The target was a type II toxin-antitoxin system HicA family toxin from Bacteroidota.

Target sequence: MAVLDPKKAISNLLQKGFIKESSHHHYYEFWHDNKLVARTYSSHNGQELNDFLIASMAKQCGMPKKFFIEFAKCTKSKEDFINLLKEKGDI

Starting nanobody, numbered sequentially along the chain: QVQLVESGGGLVQAGGSLRLSCAASGRTDRIFAVGWFRQAQGKEREFVATIKWVSGRTYYTNSVKGRFTISRDDATNTVYLQMNSLKPEDTAIYYCAAVKFALIEDELRASEAGYWGQGTQVTVSS

In silico complex, binder last:
């Protein structure tokens, strides 16, 4: 079972180009070529990211769970994610 | 946040055509895909077709390939389902659905829909 520190995981998403949605406190968005291509919800203020929450966030981002964990731990790059989106036909 | 309104349903003879419309309003810049589902009497709602919002990539259930075409008009935020060569087994209530998160796979599952329209009846007579 995987567990992630929520503050570190969110910080890593932001460093890779996710942005916090200005009108909704807990949504994080990934934009590519001025188009919204991924979005996830996380309440980073109260809860350890357990295996269930990790799976939920990965699904919301359109990522396999393992990919999301590697992305949140910075062993997958922003470019890796863009390539995933292209392979899936999202962009 | 997003409202979906279907139109274009009706009664048509087998072999005929109908075009369904799904007009999206509200926070449409937060839609990742739109799909059509249908529910025949006594059956579970089943997937028909999906169009991805950014790329325009389409995907169809096998029973409608070559007969149905999903498309989008960006200017009006309206998604269409052109249904040709209709068969009596296409008779169903057709629902438009939108997803508020990226899809992992090409097929939209009903559990992934964040928004639903009220449906429009399509009846194909023999």
């Amino acid at each position: 079972m995987a567990v992630l520190d929520p503050k570190k995981a969110i910080s890593n998403l932001l460093q890779k180009g996710f942005i916090k949605e200005s009108s909704h406190h807990h949504y994080y968005e990934f934009w590519h070529d001025n188009k919204l291509v991924a979005r996830t919800y996380s309440s980073h203020n109260g809860q350890e990211l357990n295996d269930f929450l990790i799976a939920s966030m990965a699904k919301q981002c359109g990522m396999p769970k393992k990919f999301f964990i590697e992305f949140a731990k910075c062993t997958k790059s922003k470019e890796d994610f863009i390539n995933l989106l292209k392979e899936k036909g999202d962009i | 946040q997003v409202q979906l309104v279907e139109s274009g349903g009706g009664l048509v003879q087998a072999g005929g055509s109908l075009r369904l419309s799904c007009a999206a309003s509200g926070r449409t810049d937060r839609i990742f895909a739109v799909g059509w589902f249908r529910q025949a009497q006594g059956k579970e709602r089943e997937f028909v077709a999906t169009i991805k919002w950014v790329s325009g990539r389409t995907y169809y259930t096998n029973s409608v390939k070559g007969r149905f075409t999903i498309s989008r008009d960006d200017a009006t935020n309206t998604v269409y389902l052109q249904m040709n060569s209709l068969k009596p087994e296409d008779t169903a209530i057709y629902y438009c659905a939108a997803v508020k998160f990226a899809l992992i796979e090409d097929e939209l599952r009903a559990s992934e829909a964040g928004y639903w329209g009220q449906g429009t009846q399509v009846t194909v007579s023999s």

All structures and outcomes here were computed rather than measured, with the effect of each substitution inferred from the predicted interface.

## Trial 1: V54K

In the starting design, V54K appeared highly unfavorable to predicted binding. The binder's V54, in CDR2, had rested against the target's K35 and I91, and the lysine variant could not be placed with confidence. A compact hydrophobic side chain suits isoleucine and the aliphatic stem of lysine, whereas a long, positive one may have been crowded there or repelled by K35.

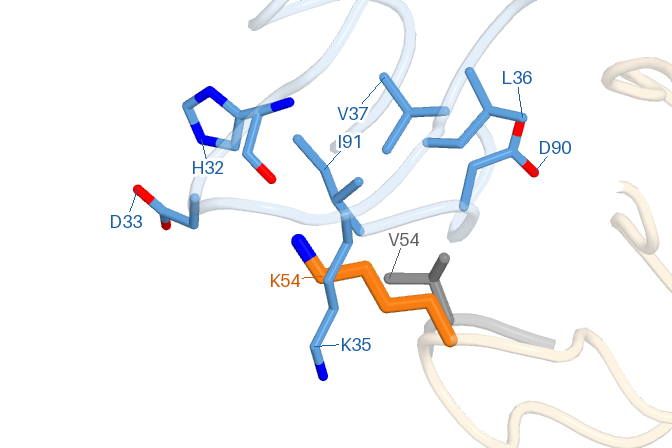
V54K laid onto the earlier pose near target K35, L36, V37 and I91, with the old side chain gray, the new one orange and target residues blue. In every panel, a dashed line is a polar contact in that particular model; a bond that most other predictions lack is treated as absent in the text.

## Trial 2: R27I and F101L

Together, R27I and F101L put predicted binding far below that of the best design so far, still the starting nanobody. In CDR1, R27 had formed a salt bridge with the target's E21. In CDR3, F101 had packed against the target's Y27, R39, T40 and Q60. The variant had no reliable pose. It had given up both a charge and a broad aromatic face, and either loss could have been responsible.

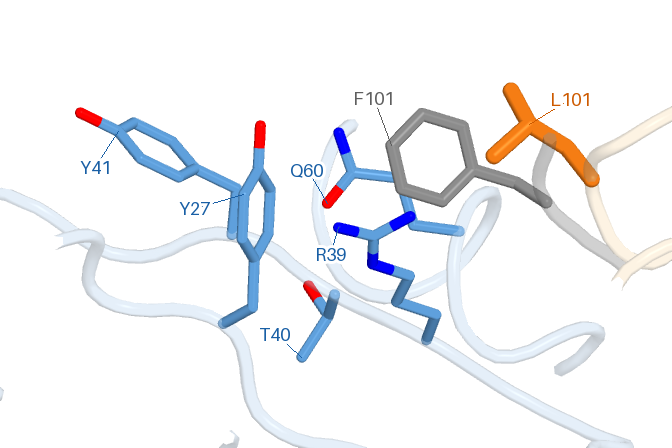
F101L beside target Y27, R39, T40 and Q60.

## Trial 3: S55T

The modelled complex bearing S55T was likely no tighter or looser than before. Serine and threonine at this CDR2 position both hydrogen-bonded to the backbone of the target's G89 and lay against D90 and I91. Threonine added packing on G89, while the binder's K52 lost its packing on D90. Keeping a small hydroxyl side chain probably preserved what mattered, and the serine stayed.

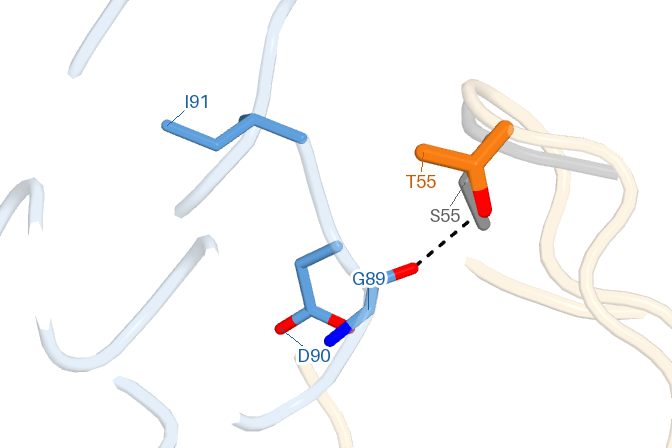
S55T beside target G89, D90 and I91.

## Trial 4: D29Y

With D29Y in CDR1, the binder was predicted to hold the target about as well as the best design so far. The aspartate had only grazed the target's L36, and the tyrosine merely brushed W31 and L36, so its ring found little to pack against. Two salt bridges disappeared, from binder R27 to target E21 and from binder R30 to target E29, which suggested that neither was essential. The substitution was not kept.

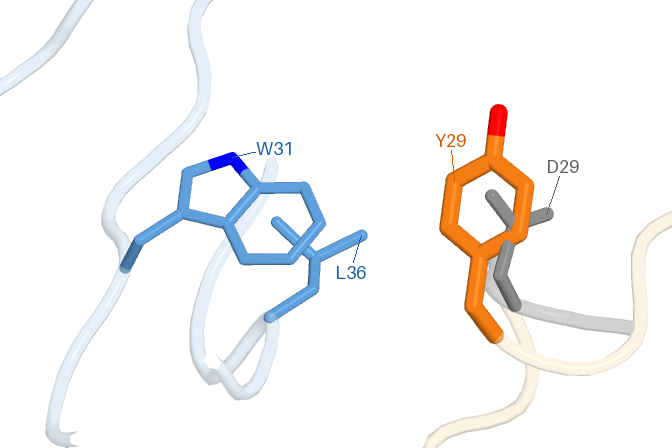
D29Y near target W31 and L36.

## Trial 5: V54R

V54R reduced the predicted affinity. Valine's contacts with the target's K35 and I91 gave way to a complex too uncertain to interpret. The penalty was smaller than with lysine, but both results fit the inference that a long, positive side chain is poorly suited to this spot beside K35.

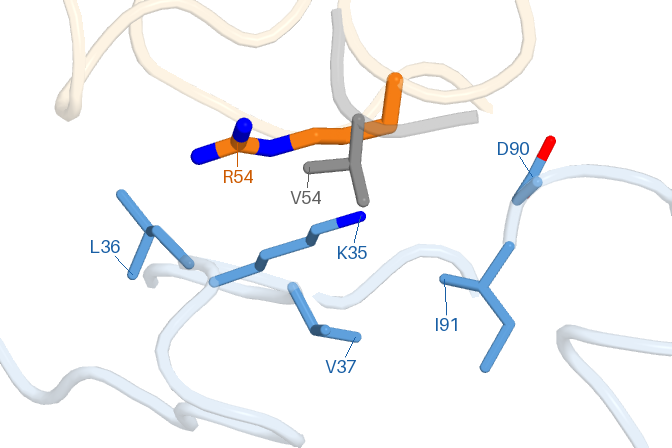
V54R beside target K35, L36, V37, D90 and I91.

## Trial 6: R30Y

Predicted binding held with R30Y. The CDR1 arginine had formed salt bridges with the target's E21 and E29 and packed on E29 and L36, but it also sat close to the like charge of the target's R39. Tyrosine hydrogen-bonded to E29 and packed against E29, L36 and R39, while the binder's R27 lost its bridge to E21. Added packing and relief from repulsion may have offset the lost ion pairs. The arginine was retained.

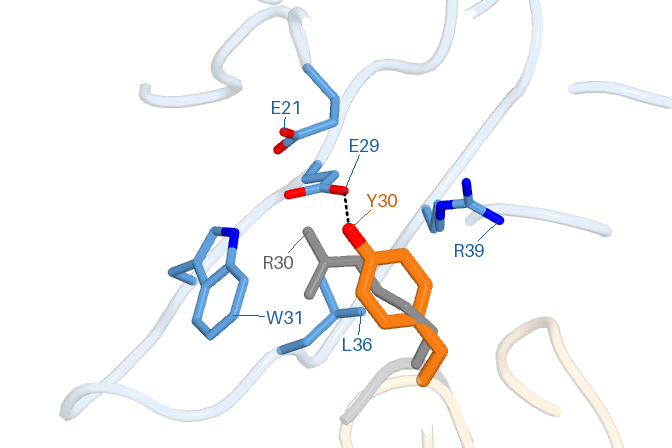
R30Y among target E21, E29, W31, L36 and R39.

## Trial 7: R57P

R57P seemed strongly unfavorable to binding in the prediction. In CDR2, R57 had hydrogen-bonded to the backbone of the target's K88 and rested on G89, where a helix gives way to the target's last few residues. No dependable pose emerged with proline. Proline cannot donate a hydrogen bond and restricts the backbone, so it may have both removed a contact and distorted the loop.

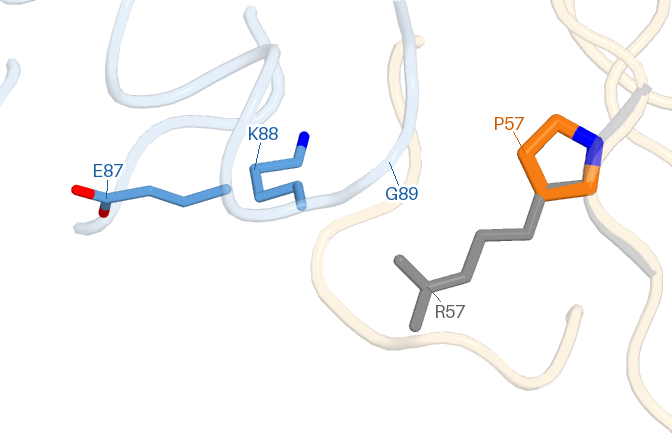
R57P laid onto the earlier pose beside target E87, K88 and G89.

## Trial 8: D106G

The predictions placed D106G level with the best design so far. This CDR3 aspartate had made only glancing contact with the target's K88, and glycine made no lasting contact. The binder's K52 also lost its hydrogen bond to the K88 backbone, at no evident cost. The acidic side chain apparently contributed little, but removing it gained nothing and the substitution was dropped.

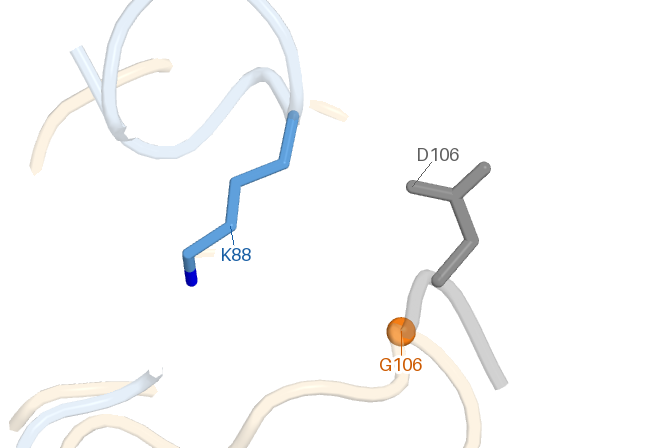
D106G near target K88.

## Trial 9: A102T

The modelled complex with A102T was likely looser than that of the best design so far. In CDR3, A102 had made a backbone-to-backbone hydrogen bond with the target's Q60, and the threonine variant's position on the target was uncertain. Such a bond needs the two chains to come close, and a larger, branched side chain may have hindered that approach.

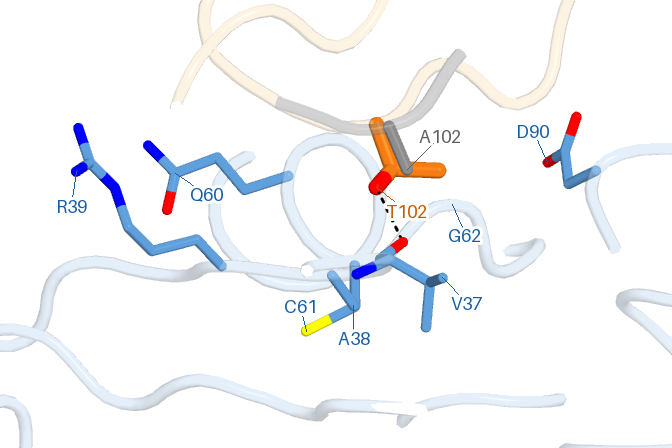
A102T beside target V37, A38, R39, Q60, C61 and G62.

## Trial 10: E107D and E112D

A binder carrying both E107D and E112D in CDR3 was expected to bind much like the best design so far. Position 107 had no stable contact with the target as either residue. At 112, glutamate had packed against the target's K59, and the shorter aspartate formed a salt bridge with it. That ion pair brought no net gain in this combination, and the starting design remained the best so far.

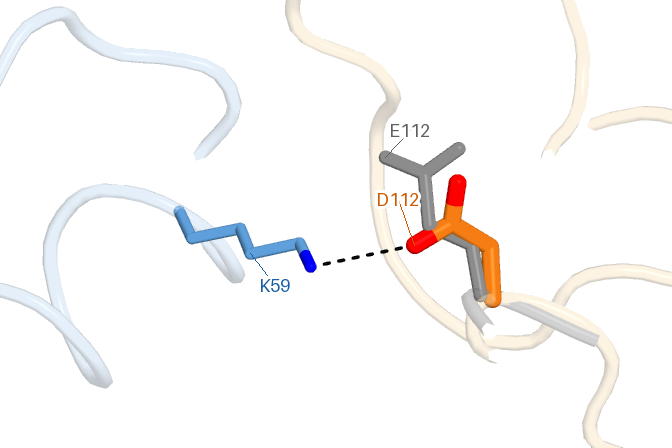
E112D beside target K59.

## Trial 11: F32V and F101L

Combining F32V with F101L sharply reduced the predicted affinity. In CDR1, F32 had lain along the target's strand from L36 to R39, while F101 had covered Y27, R39, T40 and Q60. With both rings replaced by smaller aliphatic groups, no trustworthy pose was found, plausibly because too much packing surface had gone. F101L had now appeared in two badly weakened variants, but never alone, so its share of the damage was unknown.

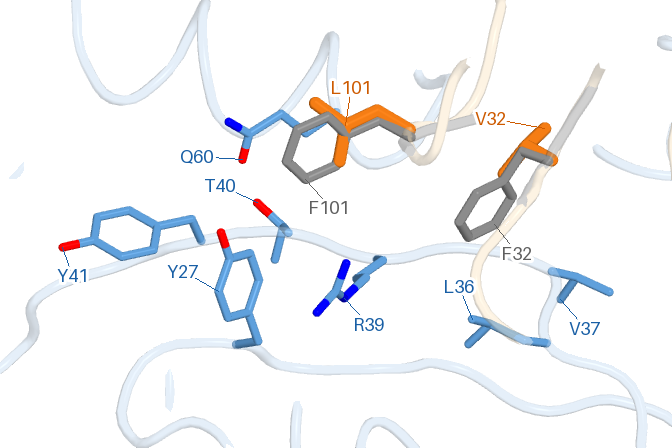
F32V and F101L laid onto the earlier pose beside target Y27, L36, V37, R39, T40 and Q60.

## Trial 12: I104L

Predicted binding improved with I104L. The CDR3 isoleucine had packed against the target's K59 and G62, whereas leucine lay against M63 and P64, further along the loop that follows the K59 helix. Leucine branches farther from the backbone, which may have let it reach these nonpolar side chains, better partners for it than a lysine and a glycine. This variant became the best design so far.

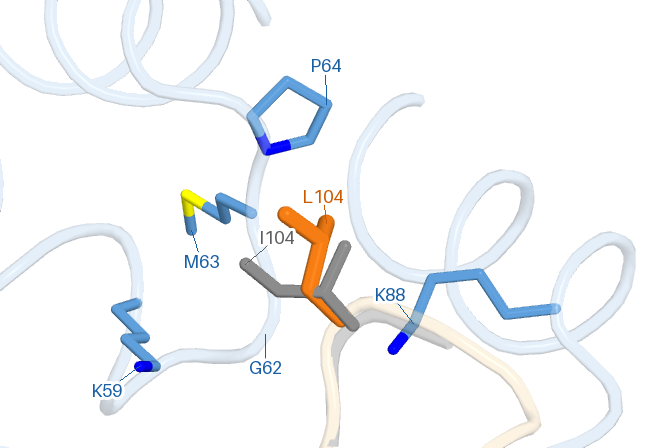
I104L beside target K59, G62, M63 and P64.

## Trial 13: F32W

Added to the I104L design, F32W appeared very unfavorable to predicted binding. The binder's phenylalanine had fitted against the target's L36, V37, A38 and R39, but the tryptophan variant yielded no convincing pose. Aromatic character alone was evidently not enough, and the larger indole may not have fitted against the strand. Along with the earlier valine variant, this suggested a site matched to phenylalanine's size, although valine had not been tested alone.

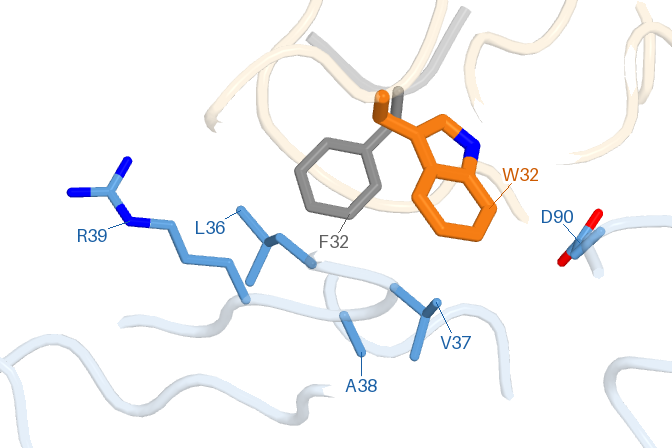
F32W beside target L36, V37, A38, R39 and D90.

## Trial 14: V99S and E112D

V99S with E112D came out above the best design so far in predicted binding. Position 99, in CDR3, made no consistent target contact as valine or serine. In the I104L design, the binder's E112 already packed against the target's K59 and formed a salt bridge with it, and D112 kept only the bridge.

The contacts did not explain the gain. Serine might have altered how CDR3 settled, or the shorter acid might have suited K59, but neither substitution was tested alone, and E112D had been part of a neutral pair in trial 10. Both were carried forward with I104L.

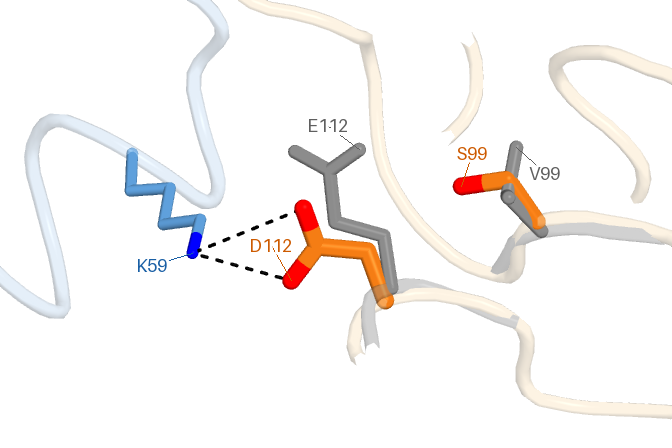
V99S and E112D, with target K59.

## Trial 15: G56D

The complex bearing G56D was predicted to be about as tight as that of the new best design so far. Neither glycine nor aspartate at this CDR2 position stayed in contact with the target, although the binder's neighboring S55 and R57 both reached it. The loop seemed to tolerate a charged side chain here without benefiting from it, and the glycine stayed.

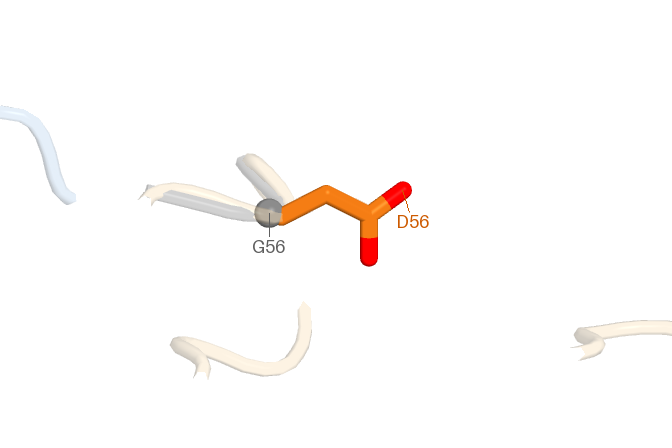
G56D, with no target residue close enough to be drawn.

## Trial 16: L103T

With L103T, the binder was predicted to hold the target more loosely. Both residues at this CDR3 position hydrogen-bonded through their backbone to the target's K88, so the direct contact did not account for the decline. Elsewhere, the binder's L104 gained packing on the target's G62, and the binder's K52 came close to the like charge of K88. The smaller, polar threonine may have shifted the loops enough to introduce that repulsion. Leucine was retained.

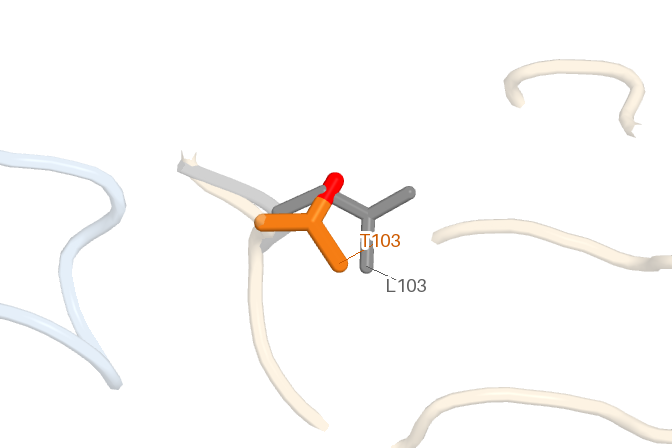
L103T, with no target residue close enough to be drawn.

## Trial 17: D106P

D106P was neutral for predicted affinity. As with glycine earlier, the faint contact between the binder's aspartate and the target's K88 vanished and nothing replaced it. Tolerance of both flexible glycine and rigid proline suggested that the interface asked little of this position. The substitution was not adopted.

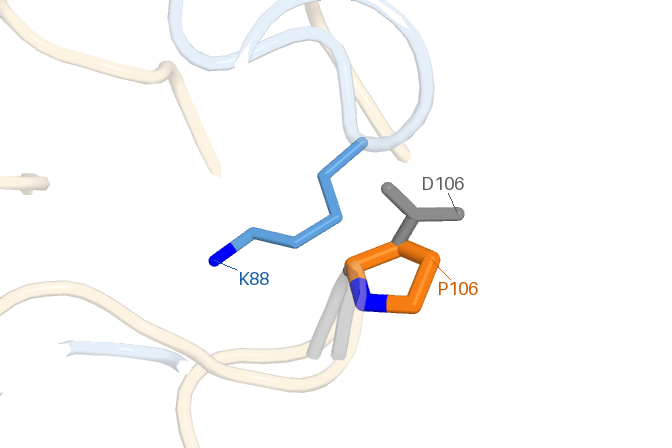
D106P near target K88.

## Trial 18: G56D and E105D

Computed binding held steady when G56D was paired with E105D. Neither position 56 in CDR2 nor position 105 in CDR3 had a persistent target contact before or after the change. The outcome agreed with that of G56D alone, probably because neither aspartate had a partner within reach, and the pair was not kept.

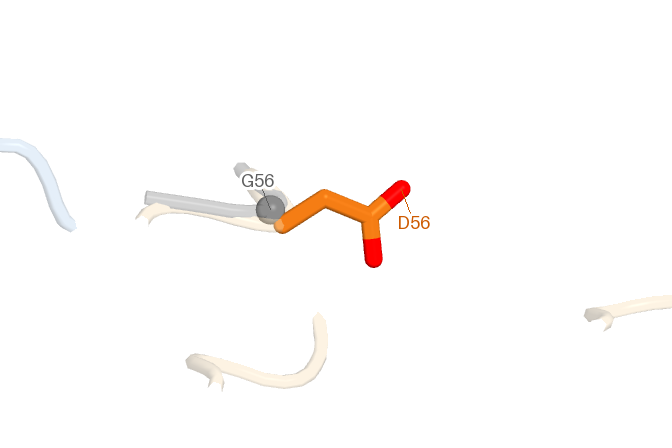
G56D, with no target residue close enough to be drawn.

## Trial 19: E105D

On its own, E105D seemed inconsequential for predicted binding. Shortening this acidic side chain left it, as before, without a regular partner on the target. The binder's adjacent L104 gained packing on the target's G62 and lost it on P64, an exchange with no apparent net effect. The best design so far was unchanged.

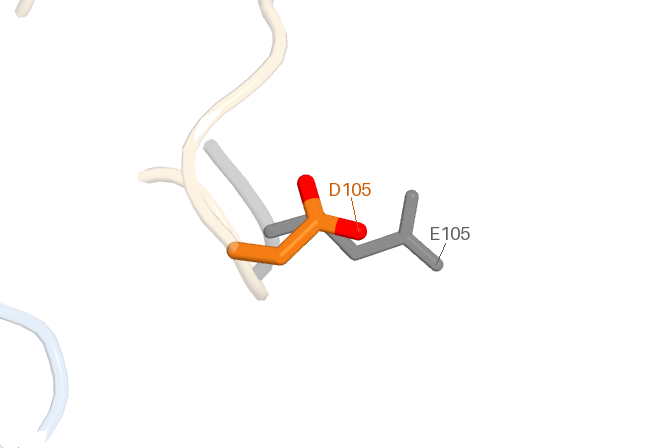
E105D, with no target residue close enough to be drawn.

## The final design

The best design overall came from trial 14 and carried V99S, I104L and E112D. Its predicted binding was far better than that of the starting nanobody, and its modelled interface was moderately confident.

Final sequence: QVQLVESGGGLVQAGGSLRLSCAASGRTDRIFAVGWFRQAQGKEREFVATIKWVSGRTYYTNSVKGRFTISRDDATNTVYLQMNSLKPEDTAIYYCAASKFALLEDELRASDAGYWGQGTQVTVSS

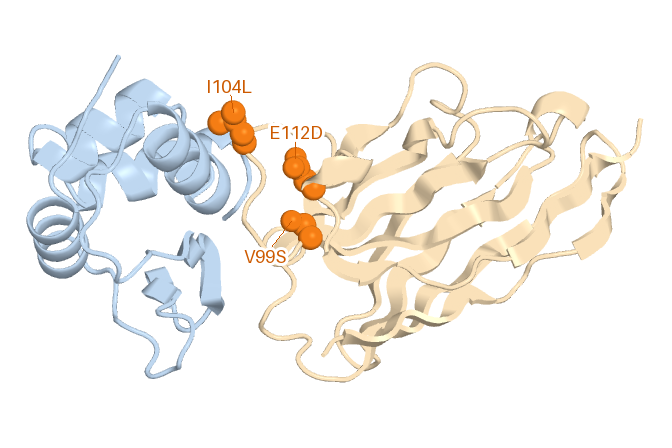
The whole final complex, with the target pale blue, the binder pale orange and the side chains that differ from the start as orange spheres.

## What the target wanted from a binder

The predictions favored phenylalanine at binder position 32, along the target's L36 to R39 strand, and disfavored the bulkier tryptophan. They also supported keeping F101 against the target's Y27, R39 and Q60, though only paired substitutions tested it. The rest of CDR3 did best with a small alanine at 102 and leucines at 103 and 104. L104, reaching the target's M63 and P64, was the one gain traceable to a single substitution. An acid at binder position 112 paired with the target's K59, and aspartate there helped in combination with S99.

In CDR2, the predictions favored a compact hydrophobic residue at 54 beside the target's K35, serine or threonine at 55 to bond with the G89 backbone, and arginine over proline at 57. The binder's K52, never varied, formed a salt bridge with the target's D90. Position 30 accepted arginine or tyrosine facing the target's E29, while the substitutions tried at 29, 56 and 105 to 107 made little difference. The changes to avoid, according to the predictions, were long positive side chains at 54, proline at 57, threonine at 102 or 103, and resizing the aromatic residues that lay against the target's strands.